Side-chain replacements in a minibinder against a UspA family protein

The site on this nucleotide-binding universal stress protein, a UspA family member from Desulfuromonadales, mixes aliphatic and aromatic side chains with charged ones. A binder has to cover the nonpolar surface without leaving polar groups cut off from both water and a partner. All structures and binding changes here are computational predictions, and none is confirmed by measurement.

Target sequence: MLPKIKTILYATGMGAGAPHVYRYALEMAKQHDAKIIAVSALEKLSPFAQNLIAAHIPESTQNQIHDDAHEYAKEKLQERISLLCSKESGGDTQAAERLSEIRIEDGAPATVVLEVAKEIGADLIIMGSHRHTVIGDAMLGTTTHKVLHSTDIPVLVVRIPDGFHEEGF

Starting 65-residue binder: MTEEELLKEAKKFIYELVDAILDGDDEEIERISEEYKKNHPEDWKRFEAVMKAIVPKVKKSVNSL

The two are predicted to dock like this:
């Protein structure tokens, strides 16, 4: 019996190649009549906020500012991902319905992808990769490398072409 | 400056910075940082060091996918 693809995990940030990667998720979802769950990761801003706030502000007030900033960043990231996905149809009148959920999770990107994929019972993970890194063209990004080594779920890695630019993005 | 005024200014700065980082707008990140430096010169050296350490890390986190 051939495997069935009914739940696709689309892992995304807000890099310039994100629309390109999402189009592959839409095509795969269309072909399999599958749902898409989008996921992004945001590590906590605690070290960031602790170091940005003047030392004479009480610690309890600093902690509240850090928590509020983190929740604000999650809300804004979710809004930006929603907007990205809503602009894509690829000639598919059901494109908006294929996106079932957008999740922004706390943690390191690879950990978040792996944990969410298991939680939702993903049949396929779709994520992007840039061709050029500081070390070399053939190397996968750290997040992609960790995901590929840690999951039994099939992963579709979409390479983002050199010089790729999405207008307005 | 009162504690309430410091809190309000810190929130405004942080929210503007988060938006600029998520937009990938390096020019706006720098503008926000220079405005804070101008308004809080006594904290500048500590603040600059923090910005150089944190902004790339947050960008890497958001853009690593």
């Amino acid at each position: 019996m051939l495997p069935k693809i009914k739940t696709i995990l689309y892992a995304t940030g807000m890099g310039a190649g994100a629309p390109h990667v999402y189009r592959y998720a839409l095509e795969m979802a269309k072909q399999h009549d599958a749902k898409i769950i989008a996921v992004s990761a945001l590590e906590k801003l605690s070290p960031f906020a602790q170091n940005l706030i003047a030392a004479h502000i009480p610690e309890s007030t600093q902690n509240q500012i850090h928590d509020d900033a983190h929740e604000y960043a999650k809300e804004k990231l979710q809004e930006r991902i929603s907007l990205l996905c809503s602009k894509e149809s690829g000639g598919d009148t059901q494109a908006a319905e294929r996106l079932s959920e957008i999740r922004i999770e706390d943690g390191a990107p690879a950990t978040v992808v792996l944990e969410v994929a298991k939680e939702i019972g993903a049949d396929l993970i779709i994520m992007g990769s840039h061709r050029h890194t500081v070390i070399g063209d053939a190397m996968l990004g750290t997040t992609t490398h960790k995901v590929l080594h840690s999951t039994d779920i099939p992963v579709l890695v979409v390479r983002i072409p050199d010089g790729f630019h999405e207008e307005g993005f | 400056m009162t504690e309430e005024e410091l809190l309000k200014e810190a929130k405004k700065f942080i929210y503007e910075l988060v938006d600029a980082i998520l937009d990938g707008d390096d020019e706006e990140i720098e503008r926000i940082s220079e405005e804070y430096k101008k308004n809080h010169p006594e904290d500048w050296k500590r603040f600059e060091a923090v910005m150089k350490a944190i902004v790339p890390k947050v960008k890497k986190s958001v853009n690593s996918l």

The binder meets the target mainly through helices 1 and 3. Each round makes one replacement in the best design so far and is judged against that design.

1. P56M replaces a helix 3 proline that has no lasting contact with the target. It is predicted to improve binding and is kept. The methionine finds no steady partner either, but the pose shifts: binder L22, F47 and A53 gain target L77, I65 and L45, respectively, while binder L7 and V50 lose target T61 and L52. Removing proline, which interrupts backbone hydrogen bonding, probably lets the helix sit better.

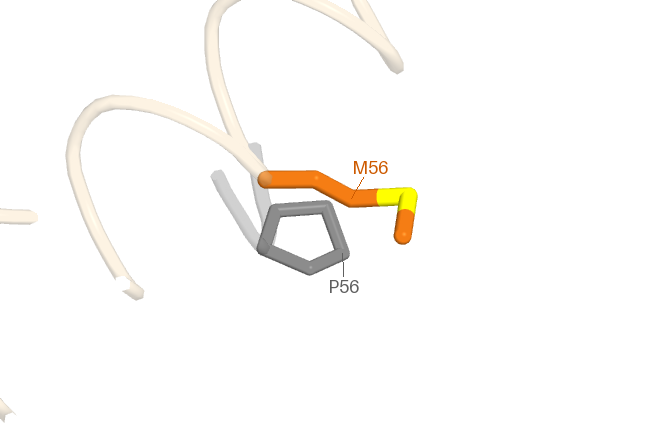
P56M, with the old binder laid onto the new pose, the old side chain gray and the new one orange; target residues, blue elsewhere, are too distant to draw. Throughout, dashed lines are the polar contacts of just the one model drawn; the text counts only contacts that most of the models share.

2. D23N changes the helix 1 aspartate that forms a salt bridge with target R80. The replacement is predicted to impair binding greatly, so D23 stays. The variant cannot be placed reliably on the target. Because asparagine is similar in size but neutral, the lost charge is the likely cause.

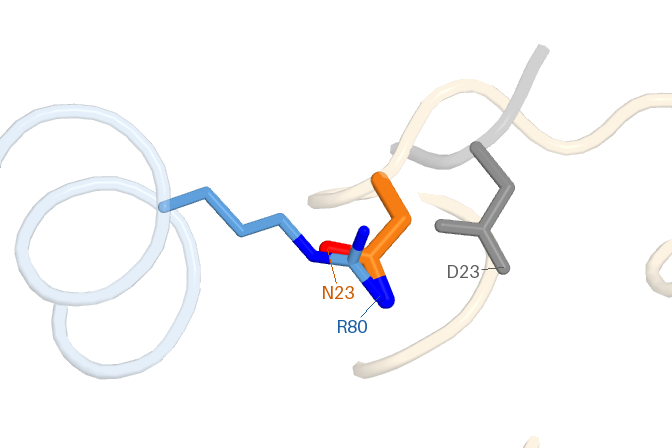
D23N laid onto the earlier design's pose, beside target R80.

3. Y15H exchanges a helix 1 tyrosine that rests against target Y72. A large improvement in binding is predicted, and H15 is carried forward. Histidine keeps the Y72 contact and adds a hydrogen bond to target D68. Its compact ring seems to put a donor within reach of the carboxylate while still covering the aromatic neighbor.

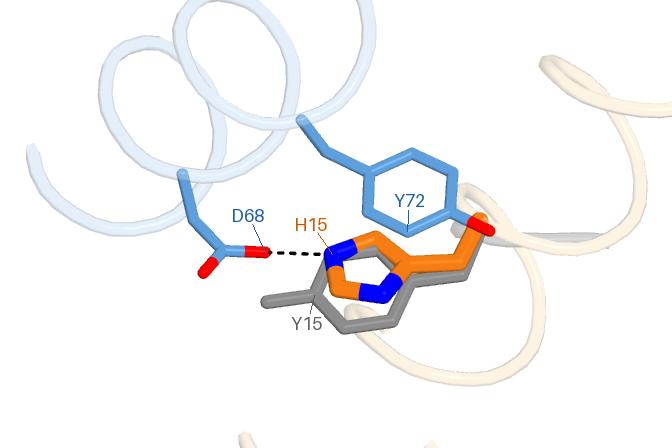
Y15H with target D68 and Y72.

4. H15L puts leucine in place of the histidine that engages target D68 and Y72. This is predicted to impair binding severely and is dropped. Leucine still touches Y72 but cannot hydrogen bond to D68. A salt bridge from binder K11 to that aspartate apparently fails to compensate, which supports a role for histidine's hydrogen bond.

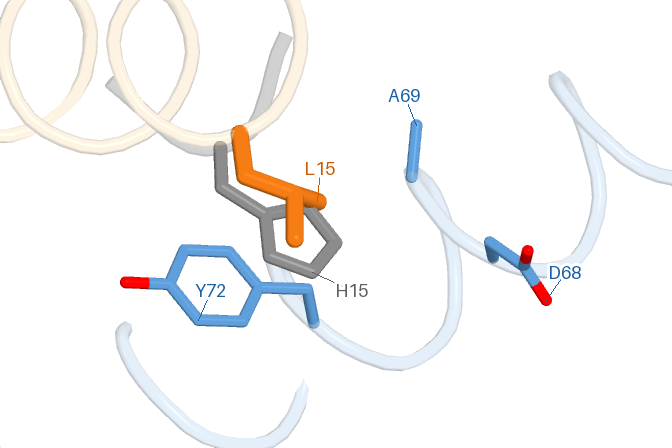
H15L with target D68, A69 and Y72.

5. E3D shortens a helix 1 glutamate that only grazes target T61. Predicted binding is essentially unchanged, and E3 remains. Aspartate makes no persistent contact, and binder D19 loses a salt bridge to target R80. Neither lost interaction seems to contribute much in this design.

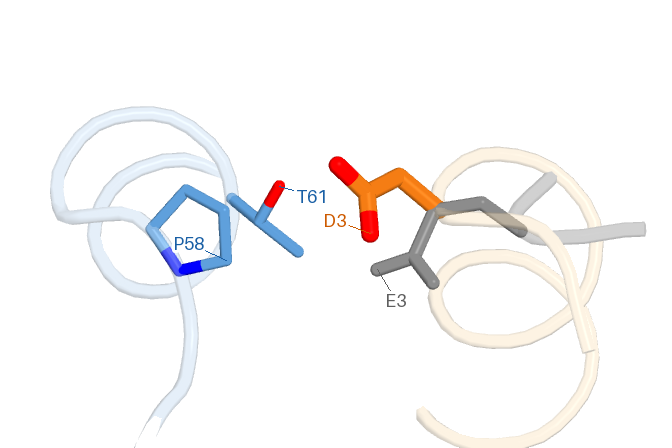
E3D with target P58 and T61.

6. L22Q alters the helix 1 leucine lying against target K76, L77 and R80. It is predicted to impair binding sharply and is discarded. No dependable pose emerges. Leucine presumably suits L77 and the hydrocarbon stems of the two basic residues, where a polar amide would be costly to bury.

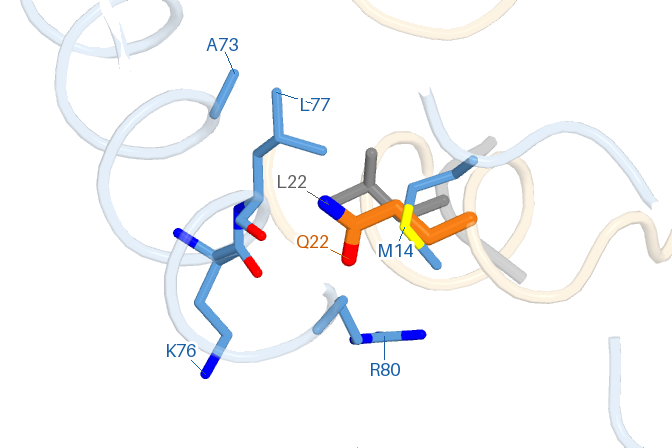
L22Q laid onto the earlier design's pose, with target M14, A73, K76, L77 and R80.

7. L6F replaces a helix 1 leucine that, at this stage, has no steady partner on the target. The change is predicted to improve binding and joins the best design so far. Phenylalanine reaches target I57, T61 and I65, probably covering a largely nonpolar patch that leucine cannot span. Binder L7 and A10 gain contacts there too, while binder F47 leaves the patch and binder D19 loses its salt bridge to target R80.

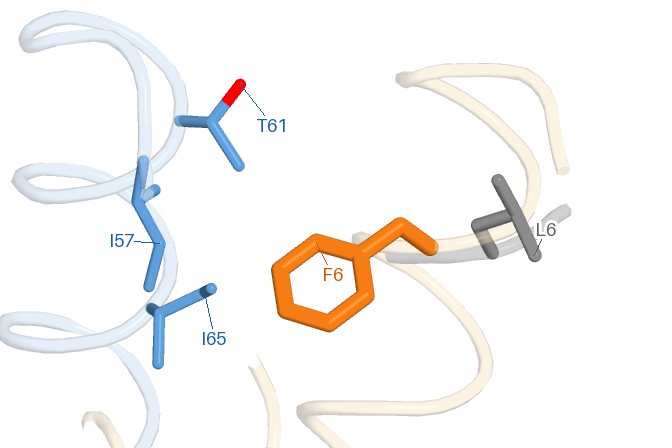
L6F with target I57, T61 and I65.

8. F6Y adds a hydroxyl to the ring that covers target I57, T61 and I65. Binding is predicted to be impaired, so F6 is retained. Tyrosine holds none of those contacts steadily, and binder E3 and L7 also let go of target T61. The patch may offer the hydroxyl too little room or no suitable partner.

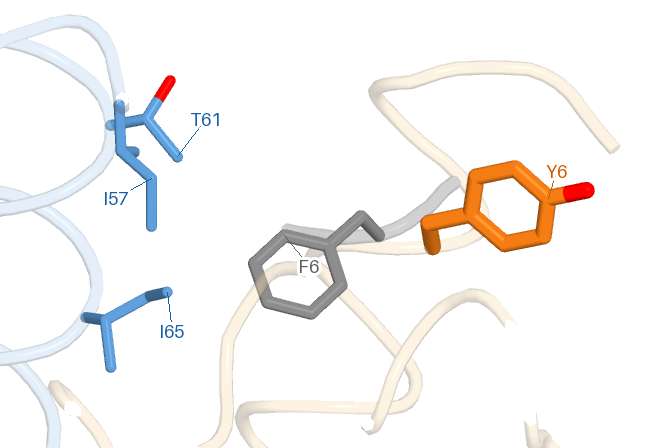
F6Y with target I57, T61 and I65.

9. R46N swaps the helix 3 arginine that leans on target H56. This replacement is predicted to impair binding and is not kept. Asparagine still touches H56, and contacts elsewhere are both gained and lost, so the structure gives no clear explanation.

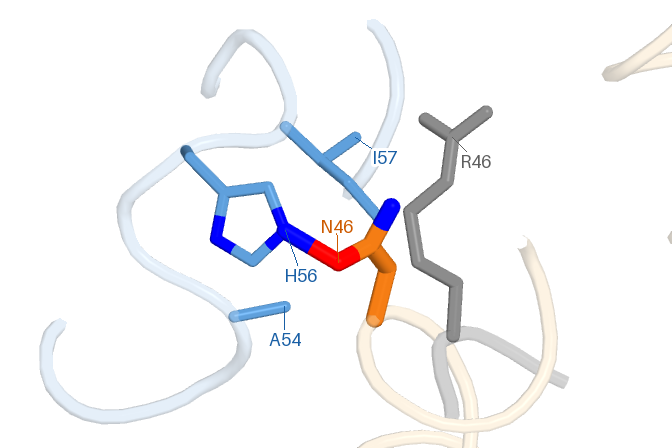
R46N with target A54, H56 and I57.

10. E3K reverses the charge of a glutamate that now touches target P58 and hydrogen bonds to target T61. The prediction is impaired binding, and E3 stays. Lysine bonds to target S60 instead, while binder V50 and I54 lose target I65. Since aspartate is tolerated in round 5, charge may matter more than length, although that comparison comes before F6 is present.

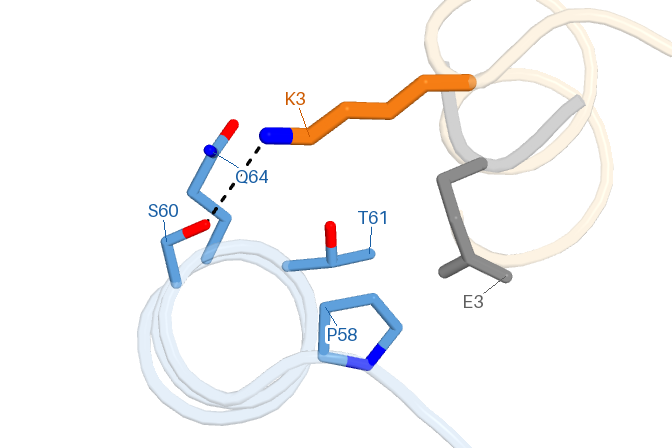
E3K with target P58, S60, T61 and Q64.

11. K57H replaces a helix 3 lysine that forms a salt bridge with target E43. Predicted binding hardly moves, so K57 remains. Histidine contacts target E43 and L45 and hydrogen bonds to the E43 backbone, plausibly an even trade for the ion pair.

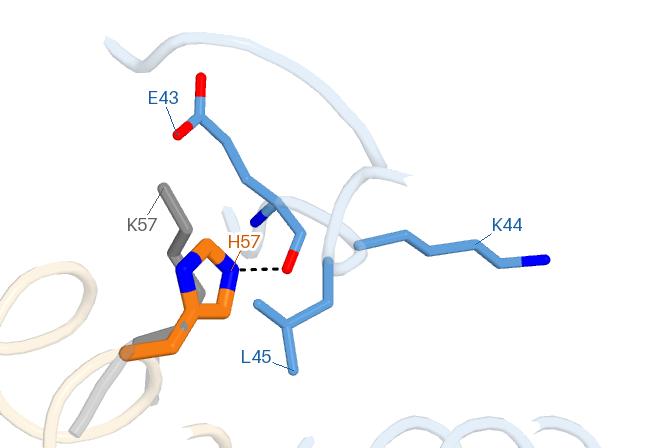
K57H with target E43, K44 and L45.

12. V58A trims a helix 3 valine seated against target L42 and A73. It is predicted to impair binding and is set aside. Alanine reaches neither residue consistently, and binder V50 and I54 also lose contacts. The missing methyl groups probably leave a gap that new contacts with target L52 and T143 do not offset.

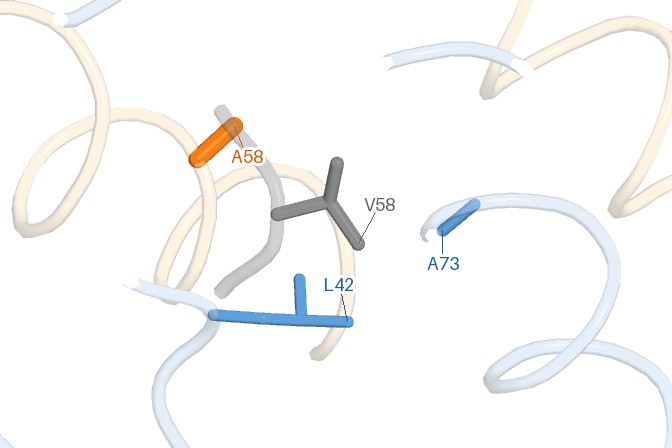
V58A with target L42 and A73.

13. D19W changes a helix 1 aspartate that both touches target Y72 and hydrogen bonds to it. A large impairment of binding is predicted, and D19 stays. With no trustworthy pose for the variant, the cause is uncertain: the lost hydrogen bond, the lost charge and the indole's bulk could all contribute.

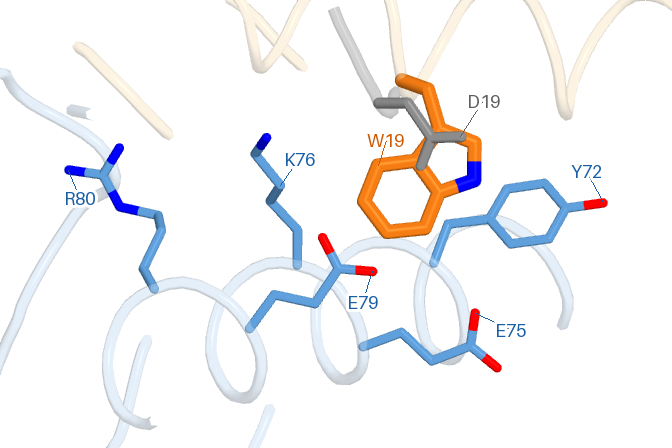
D19W laid onto the earlier design's pose, with target Y72, E75, K76, E79 and R80.

14. L22W enlarges the leucine that contacts target K76, L77 and R80. This is predicted to impair binding, so leucine is retained. Tryptophan keeps L77 and R80 and gains a backbone hydrogen bond with the latter, but it loses K76, and binder L7 comes away from target T61 and I65. The bulky ring may nudge helix 1 out of position.

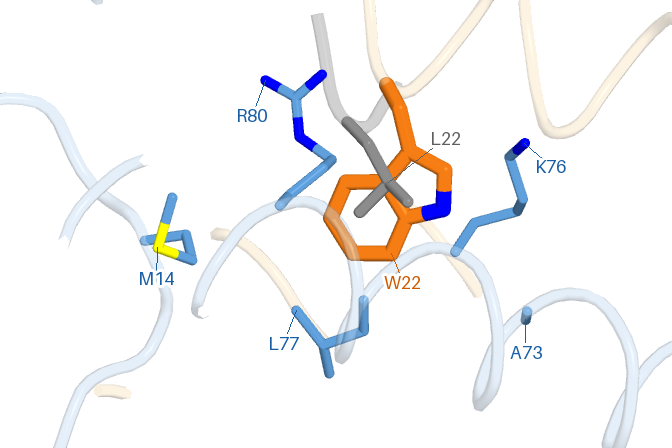
L22W with target M14, A73, K76, L77 and R80.

15. V62I extends a helix 3 valine that touches target L77 and shares a backbone-to-backbone hydrogen bond with target M14. Binding is predicted to stay about level, and V62 is kept. Isoleucine lies against target G13 instead, and gains and losses along helix 3 appear to cancel.

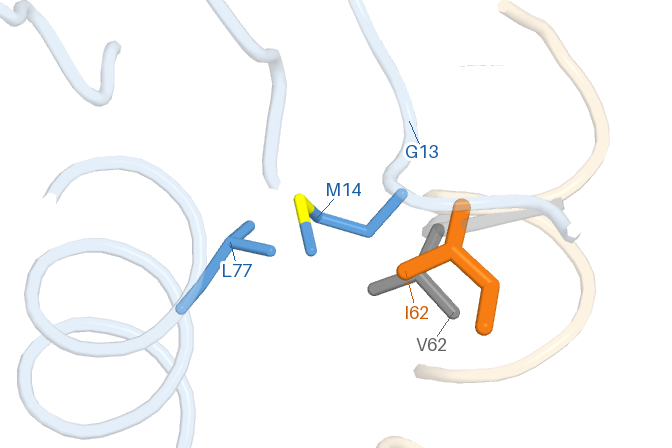
V62I with target G13, M14 and L77.

16. I54T puts a smaller, polar residue in place of the helix 3 isoleucine touching target I65 and H66. No appreciable change in binding is predicted, so I54 remains. Threonine has no stable contact, but binder A49, V50 and K52 gain contacts with target L52 or I53, which may make up for the losses.

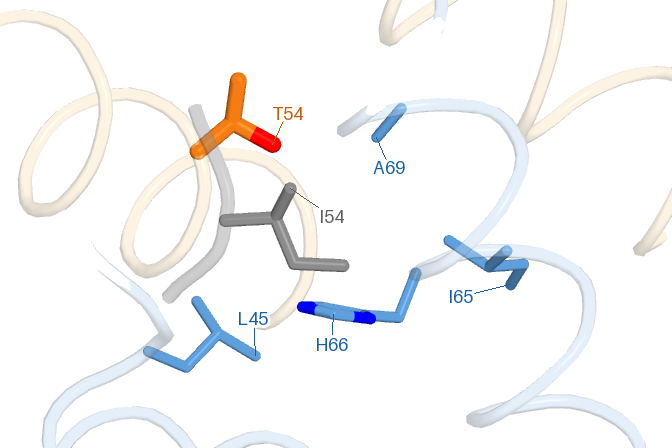
I54T with target L45, I65, H66 and A69.

The best design overall is P56M+Y15H+L6F, which is predicted to bind far better than the start.

Its sequence: MTEEEFLKEAKKFIHELVDAILDGDDEEIERISEEYKKNHPEDWKRFEAVMKAIVMKVKKSVNSL

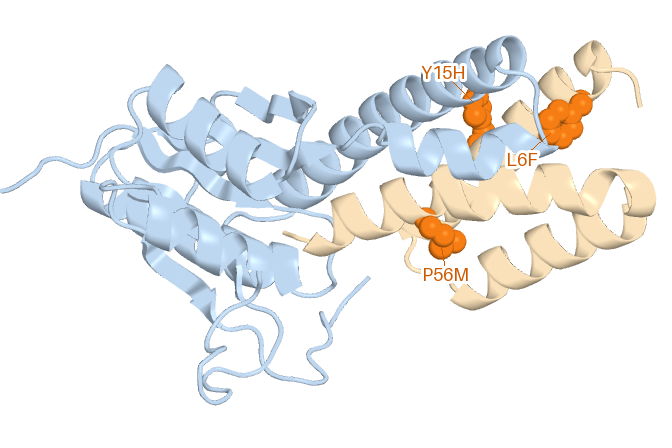
The final complex, with the target pale blue, the binder pale orange and the side chains of P56M+Y15H+L6F as orange spheres.

The predictions favor a helix 1 that follows the target's mixed chemistry. Binder position 6 does best with phenylalanine over target I57, T61 and I65, and position 22 with a medium-sized hydrophobe, leucine, against target K76, L77 and R80. The favored polar pairings are binder H15 with target D68, binder D19 with target Y72, and binder D23 with target R80.

On binder helix 3, they favor methionine over proline at 56, arginine over asparagine at 46, and enough nonpolar bulk at 58 to reach target L42 and A73. Positions 54, 57 and 62 each tolerate the one alternative tried. Along helix 1, the predictions argue against lysine at 3, a ring hydroxyl at 6 and tryptophan at 22, and most strongly against leucine at 15, tryptophan at 19, a polar amide at 22 and a neutral amide in place of the acid at 23.